A binder for this bacterial acyl carrier protein faces a mixed surface: exposed hydrophobic side chains on a helix, bordered by acidic residues and a few basic ones. It has to cover the greasy part while finding partners for the polar groups it buries.

The target sequence is: MDILTVIRDFLHDRLEIDPATIQPETTLAELQIDSLMLVELIFECEDKFHVTFERDTPAPKNIGELVVIVEEFIAESKKTEQT

The starting nanobody, whose binding loops are called CDRs, is: QVQLVESGGGLVQAGGSLRLSCAASGSSFIFEVMGWYRQAPGKQRDFLAVINSGGSTRYADSVKGRFTISRDNAKNTAYLQMNSLKVEDTAVYYCAAAEGYFSGESYWGQGTQVTVSS

Folding the sequences together gives this model.
């Protein structure tokens, strides 16, 4: 799963941001991404990957840091118990 | 232990309205974000709306103008007012809550069924 593509699709779909402007060095501030939108993205990732993240990390400054954080959450997340 | 419990689901005719509630139990803190999602049979879970502790909101385009999210911080409860309901709104509706965006935990409710008949 390509997390950068997931984030680009989310931002394009939710904010109509041109995916070409979303690079690893692009800051969250220059995209005007606020905390509400970051939690919306986290919820979407939890659903897409069927996990619940346990979070304890500093807020990322740019898209590249966000990608790394999401990849780490997925790698270390606990699976939701099956039905 | 924190639990989110959705209520207010049921059967409603197309064009009608329902108000969903999501009450948090076992929490002594106010969630930074609460939100609503839904899942129709055989489909992925869809985003509907989110609200932060200060009352700022975001909505999916498909429900903007028809659905309104709100919250009561004193009751640690979120609401989803659904107007002008359509048959395609039929789904299980899930509440979600987050303590913070990069600290704390996320919680999901078990869902409440909403069925819209023509």
């Amino acid at each position: 799963m390509d997390i950068l593509t997931v984030i680009r699709d989310f931002l394009h779909d939710r904010l109509e941001i041109d995916p070409a402007t979303i690079q690893p060095e692009t800051t969250l501030a220059e995209l005007q991404i606020d905390s509400l939108m970051l939690v919306e993205l986290i919820f979407e990732c939890e659903d897409k990957f069927h996990v619940t993240f346990e979070r304890d990390t500093p807020a990322p400054k740019n898209i590249g840091e966000l990608v790394v954080i999401v990849e780490e959450f997925i790698a270390e997340s606990k699976k939701t118990e099956q039905t | 232990q924190v639990q989110l419990v959705e209520s207010g689901g049921g059967l409603v005719q197309a064009g009608g309205s329902l108000r969903l509630s999501c009450a948090a139990s076992g929490s002594s803190f106010i969630f930074e974000v609460m939100g609503w999602y839904r899942q129709a049979p055989g489909k992925q879970r869809d985003f509907l709306a989110v609200i932060n502790s200060g009352g700022s909101t975001r909505y999916a385009d498909s429900v903007k103008g028809r659905f309104t999210i709100s919250r009561d911080n004193a009751k640690n409860t979120a609401y989803l007012q659904m107007n002008s309901l359509k048959v395609e709104d039929t789904a299980v509706y899930y509440c979600a809550a987050a303590e913070g965006y990069f600290s704390g935990e996320s919680y999901w409710g078990q869902g409440t069924q909403v069925t819209v008949s023509s």

Numbering runs sequentially along each chain, without an antibody scheme. All structures and effects on binding here come from computation rather than experiment. Each variant is compared with the parent, the best design so far. Residues belong to the binder unless marked as the target's.

Q: What happens with p.Ser53Thr in CDR2 plus p.Ala98Arg, p.Phe102Pro and p.Glu105Arg in CDR3?

A: Predicted affinity rises, and this variant becomes the parent. Arg98 extends alanine's contact with target Phe43 to Val39 and Ile42. Arg105 replaces a carboxylate near target Glu54 and forms a salt bridge with target Asp56. Pro102 gives up most of phenylalanine's packing, and position 53 makes no steady contact either way. No single edit can take the credit.

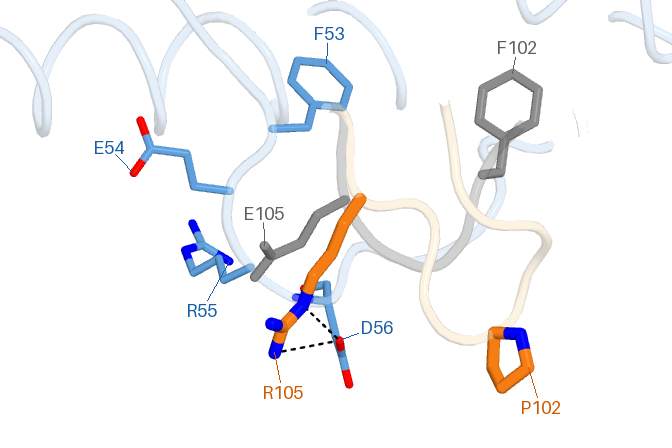
Edits p.Phe102Pro and p.Glu105Arg near target Glu54, Arg55 and Asp56, with old side chains gray, new ones orange and target residues blue. The close-ups each come from a single predicted structure, whose polar contacts are dashed; a bond that most other predictions lack is treated as absent in the text.

Q: How do p.Arg58Asp in CDR2 and p.Tyr101Glu in CDR3 fare?

A: The pair comes out ahead in the prediction and is carried forward. Tyr101 lay against target Pro58 and Ala59; Glu101 instead hydrogen-bonds to target Ser35 and the Leu36 backbone. These begin a helix, where free amide groups typically welcome a carboxylate. Asp58 escapes arginine's proximity to target Arg14, but trades a salt bridge with target Glu40 for possible repulsion.

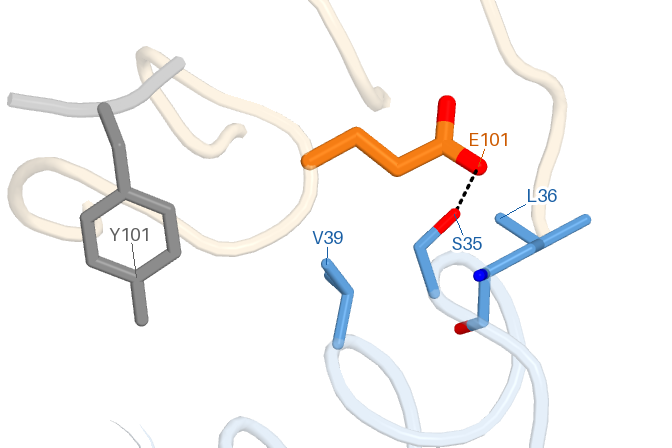
Edit p.Tyr101Glu with target Ser35, Leu36 and Val39.

Q: What about p.Val33Ile in CDR1 with p.Glu101Asn, p.Pro102Phe and p.Tyr107Asp in CDR3?

A: This variant is predicted to bind far worse. Phe102 packs more widely than proline, reaching target Ile42 and Pro60. However, Ile33 and Asn101 both lose target Leu36, and Asp107 lacks tyrosine's hydrogen bond to target Arg55. The added packing apparently cannot compensate.

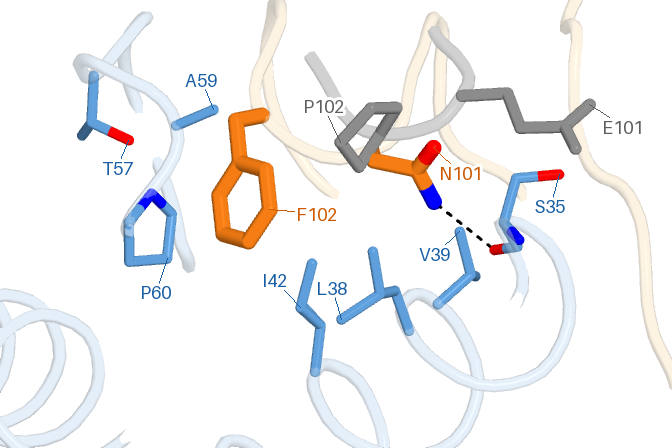
Edits p.Pro102Phe and p.Glu101Asn with target Ser35, Leu38 and Ile42.

Q: What follows from p.Asp58Glu, p.Pro102Leu, p.Arg105Tyr and p.Ser106Arg?

A: Predicted affinity falls sharply. No reliable pose emerges, so the cause is unclear. In the parent, Ser106 sits against target Phe43 and hydrogen-bonds to target Glu46, where arginine may be too large.

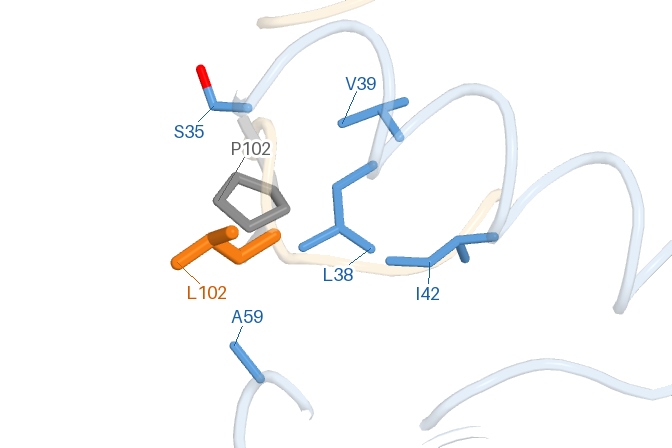
Edit p.Pro102Leu, overlaid on the parent's pose, near target Leu38 and Ile42.

Q: How does p.Pro102Ser combine with p.Ser106Thr?

A: The variant scores below the parent. Thr106 keeps the hydrogen bond to target Glu46 and adds a backbone bond to target Phe53. Ser102 touches target Ala59 instead of Leu38, and Arg98 loses its salt bridge with target Glu46. Either edit could be responsible.

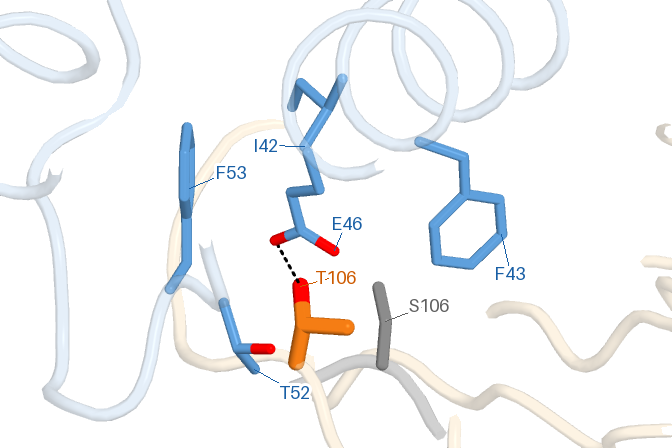
Edit p.Ser106Thr with target Phe43, Glu46 and Phe53.

Q: What does p.Arg98Phe do alone?

A: It is predicted to diminish binding greatly. Phenylalanine covers target Val39, Ile42 and Phe43 just as arginine does, but cannot pair with target Glu46. The position seems to need both a hydrocarbon stem and a polar tip.

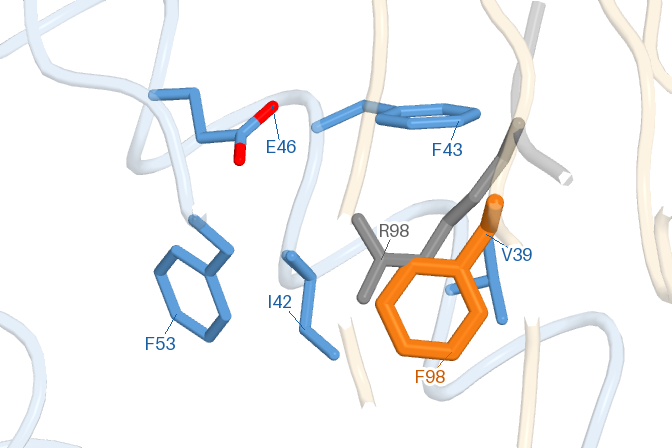
Edit p.Arg98Phe with target Val39, Ile42, Phe43 and Glu46.

Q: And p.Val50Phe in CDR2 with p.Ala97Trp, p.Arg98Tyr and p.Pro102Leu?

A: These come out far behind in the prediction, with no trustworthy placement of the binder. Val50 already meets target Leu36, Glu40 and Phe43, so crowding is plausible, as is a cost from losing Arg98.

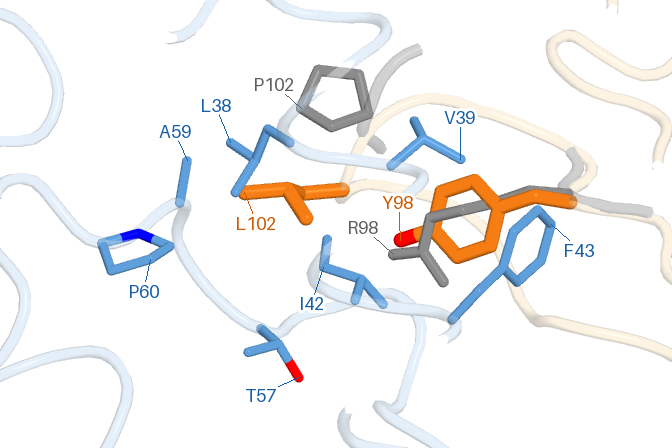
Edits p.Arg98Tyr and p.Pro102Leu, overlaid on the parent's pose, near target Leu38, Val39 and Phe43.

Q: What is the effect of p.Pro102Leu by itself?

A: Predicted affinity falls. Leucine keeps target Leu38, adds Ala59 and makes a backbone bond to target Thr57. Elsewhere, salt bridges from Arg98 to target Glu46 and from Glu99 to target Arg55 disappear. Proline's value may lie in shaping CDR3 more than in its own contacts.

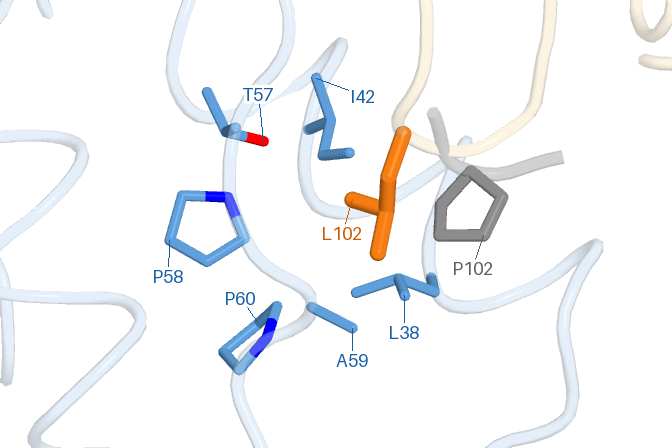
Edit p.Pro102Leu with target Leu38, Thr57 and Ala59.

Q: What does p.Ser56Arg do in CDR2?

A: It is predicted to boost binding, giving a new parent. Serine only grazes target Leu36, whereas arginine lies against it and reaches target Asp34 for a salt bridge. Its long stem and charged end appear to suit this border between greasy and acidic surface. Meanwhile, Arg98 exchanges its bridge with target Glu46 for a hydrogen bond to target Thr57.

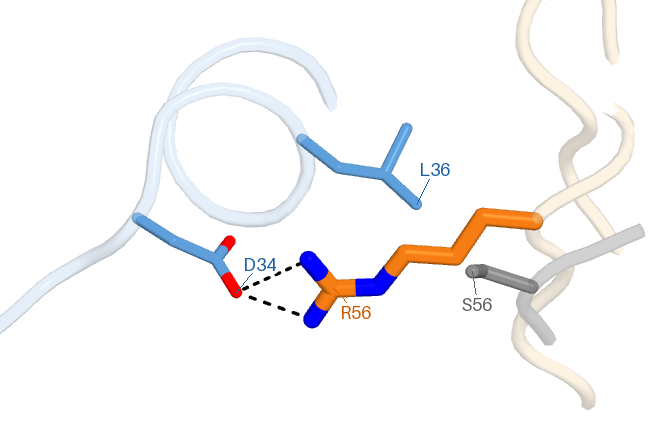
Edit p.Ser56Arg with target Asp34 and Leu36.

Q: How does p.Arg56Tyr compare?

A: It scores below the parent. Tyrosine still covers target Leu36 but forms no salt bridge with target Asp34, suggesting that the charge matters beyond the packing.

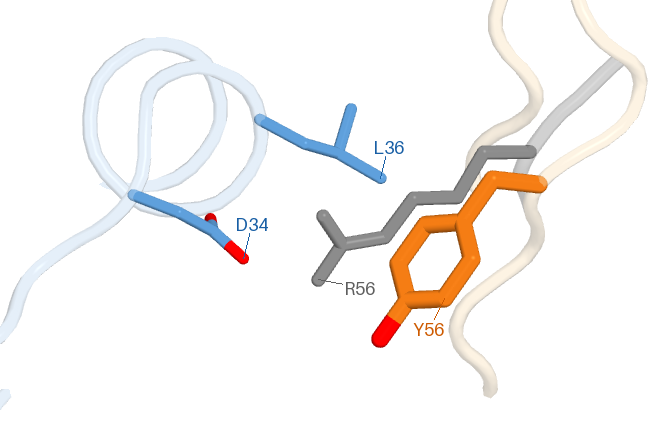
Edit p.Arg56Tyr with target Asp34 and Leu36.

Q: What comes of p.Glu101Asn, p.Pro102Ile, p.Ser103Met and p.Arg105Val in CDR3?

A: Predicted affinity drops steeply. Asn101 holds none of glutamate's contacts. Ile102 retains target Leu38 but loses Ala59, which Met103 picks up, and Val105 still touches target Glu54 and Arg55 without arginine's charge. Gly104 also loses its backbone hydrogen bonds. Much of the loop's polar anchoring is gone, though the edits' shares are unknown.

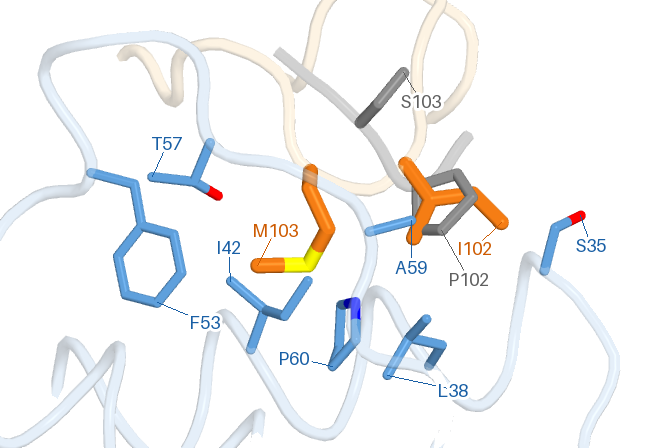
Edits p.Pro102Ile and p.Ser103Met with target Leu38, Ala59 and Pro60.

Q: What does p.Glu101Tyr do on its own?

A: The variant is predicted to bind worse. Tyrosine rests against target Ser35, Leu38 and Val39, but the hydrogen bonds to target Ser35 and the Leu36 backbone vanish. This supports the idea that the start of the helix prefers a carboxylate to a ring.

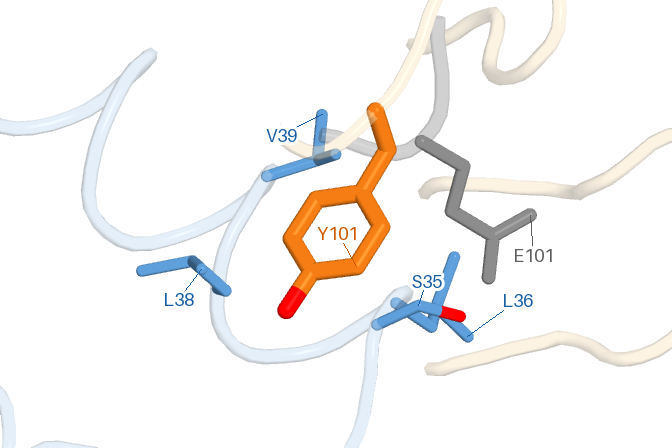
Edit p.Glu101Tyr with target Ser35, Leu36, Leu38 and Val39.

Q: And p.Gly100Arg, next door?

A: It comes out behind in the prediction. Glycine only brushes target Val39, and arginine finds no lasting partner, while Glu101 loses its hold on target Ser35. Glycine may permit a backbone shape that positions its neighbor.

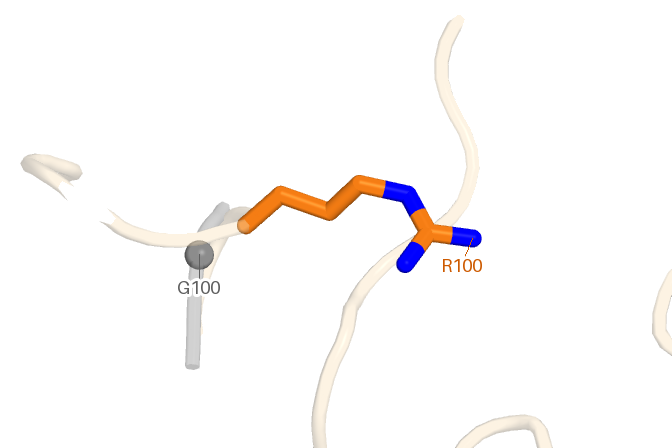
Edit p.Gly100Arg, with no target residue close enough to draw.

Q: How do p.Asp58Asn, p.Gly100Phe, p.Glu101Asp and p.Ser106Gly fare together?

A: They score far below the parent, and the modelled pose is too uncertain to interpret. Replacing Gly100, shortening Glu101 and removing the Ser106 hydroxyl that bonds to target Glu46 could each contribute.

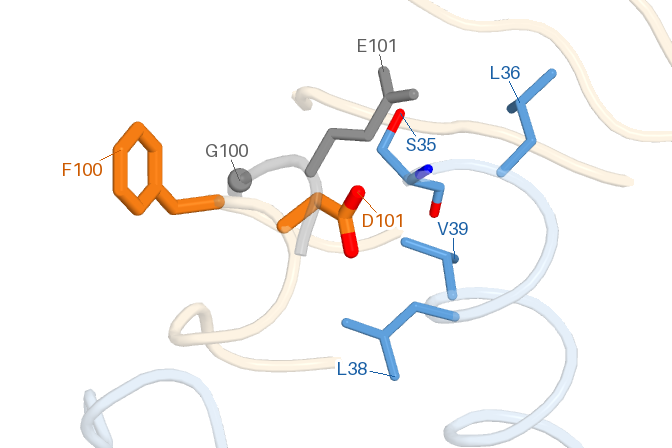
Edits p.Glu101Asp and p.Gly100Phe near target Ser35, Leu36 and Val39.

Q: What about p.Arg56Ser, p.Arg98Ser, p.Glu101Tyr and p.Pro102Tyr?

A: The set is predicted to diminish binding severely. Ser56 forfeits the bridge to target Asp34, and Tyr101 lacks glutamate's hydrogen bonds. Ser98 gains a bond to target Arg55 but uncovers target Val39 and Ile42. Tyr102 merely matches proline's contacts, so little seems to offset the losses.

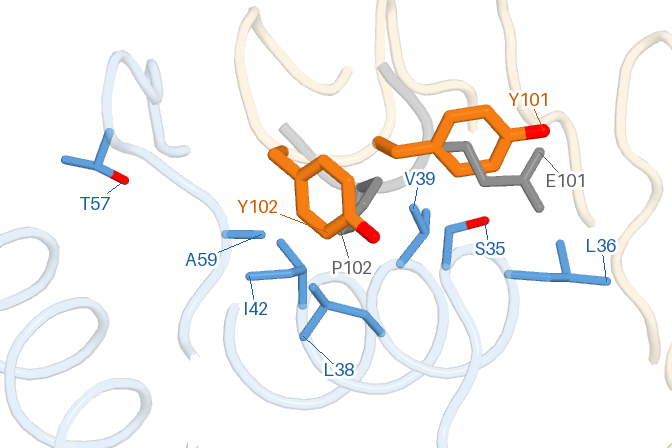
Edits p.Pro102Tyr and p.Glu101Tyr with target Ser35, Leu38, Val39 and Ala59.

Q: What happens with p.Arg105Glu alone?

A: Predicted affinity falls a long way, and no dependable pose is found. In the parent, Arg105 lies along target Glu54 and Arg55, with target Asp56 nearby. Repulsion from the acids is a likely explanation, consistent with Glu105 sitting near target Glu54 in the starting design.

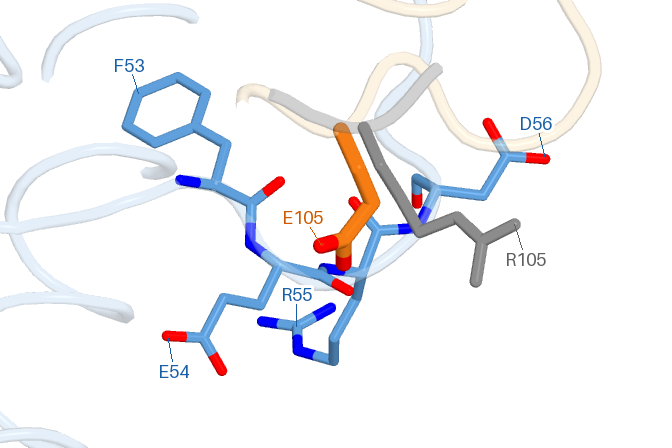
Edit p.Arg105Glu, overlaid on the parent's pose, near target Glu54, Arg55 and Asp56.

Q: What is the result of p.Arg56Ser, p.Arg98Ile, p.Glu101Tyr and p.Arg105Lys?

A: This variant comes out far behind in the prediction. Ser56 cannot reach target Asp34, Ile98 loses target Ile42 and Thr57, and Tyr101 shifts to target Leu38 and Ala59. Lys105 keeps only target Glu54. Several losses probably add up.

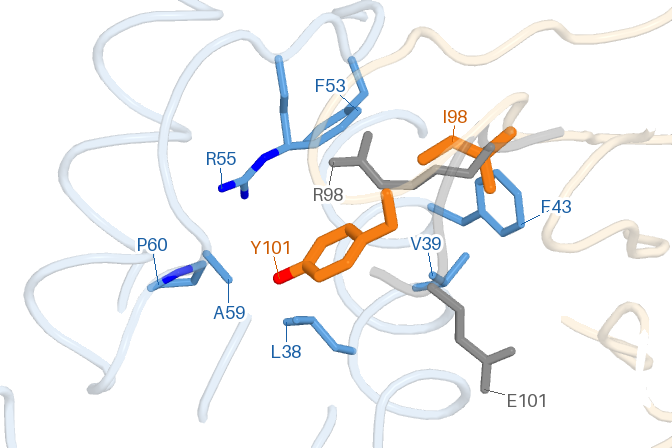
Edits p.Arg98Ile and p.Glu101Tyr with target Leu38, Val39, Phe43 and Ala59.

Q: How do p.Arg56Lys, p.Asp58Glu, p.Arg98Lys and p.Glu101Met perform?

A: They are predicted to bind far worse. Lys56 preserves the bridge to target Asp34, and Glu58 moves from target Glu40 toward Leu36 and Met37. Lys98 loses target Ile42 and Thr57, while Met101 leaves the start of the helix. Keeping the positive charges does not appear sufficient.

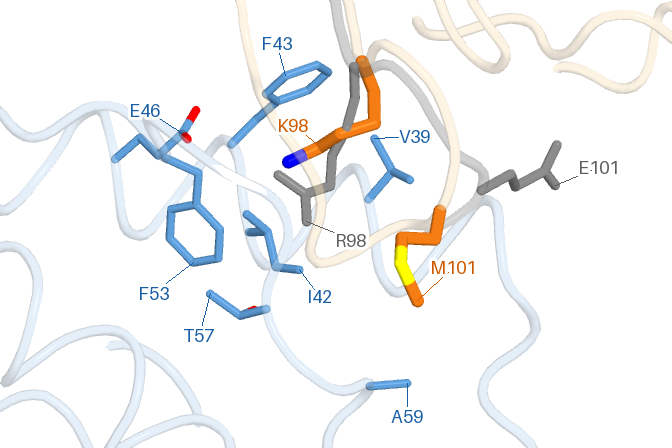
Edits p.Arg98Lys and p.Glu101Met with target Val39, Phe43, Thr57 and Ala59.

The best design overall carries p.Ser53Thr, p.Ser56Arg, p.Arg58Asp, p.Ala98Arg, p.Tyr101Glu, p.Phe102Pro and p.Glu105Arg. It has a confidently modelled interface and is predicted to bind far better than the start.

Its sequence is: QVQLVESGGGLVQAGGSLRLSCAASGSSFIFEVMGWYRQAPGKQRDFLAVINTGGRTDYADSVKGRFTISRDNAKNTAYLQMNSLKVEDTAVYYCAAREGEPSGRSYWGQGTQVTVSS

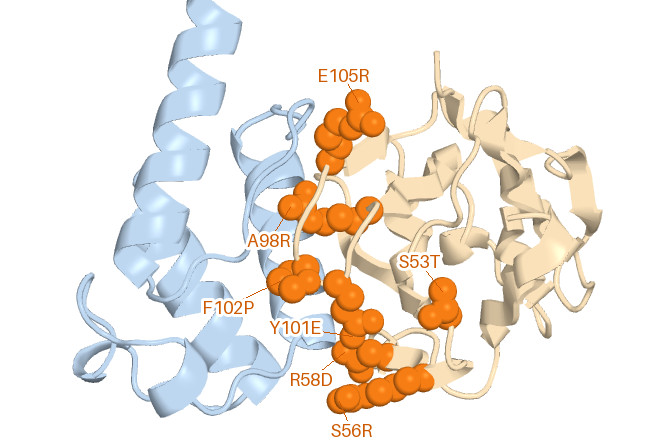
The final complex, with the target pale blue, the binder pale orange and side chains that differ from the start as orange spheres.

The predictions favor a binder that covers target Leu36, Val39 and Phe43 while satisfying the polar rim. Val33, Tyr37, Val50, Ala96 and Trp108 provide the cover, and framework Arg45 pairs with target Asp47. Position 98 favors arginine, which packs on the helix and offers a polar tip. Position 56 favors a long cation toward target Asp34, position 101 a glutamate at target Ser35 and Leu36, and position 105 an arginine beside target Glu54. Gly100 and Pro102 seem to shape CDR3, while Ser106 bonds to target Glu46. Thr53 and Asp58 were never tested alone, so their value is uncertain. The predictions argue against an acid at 105, against replacing Gly100 or Pro102, and against trading the polar contacts at 56, 98 or 101 for aromatic bulk.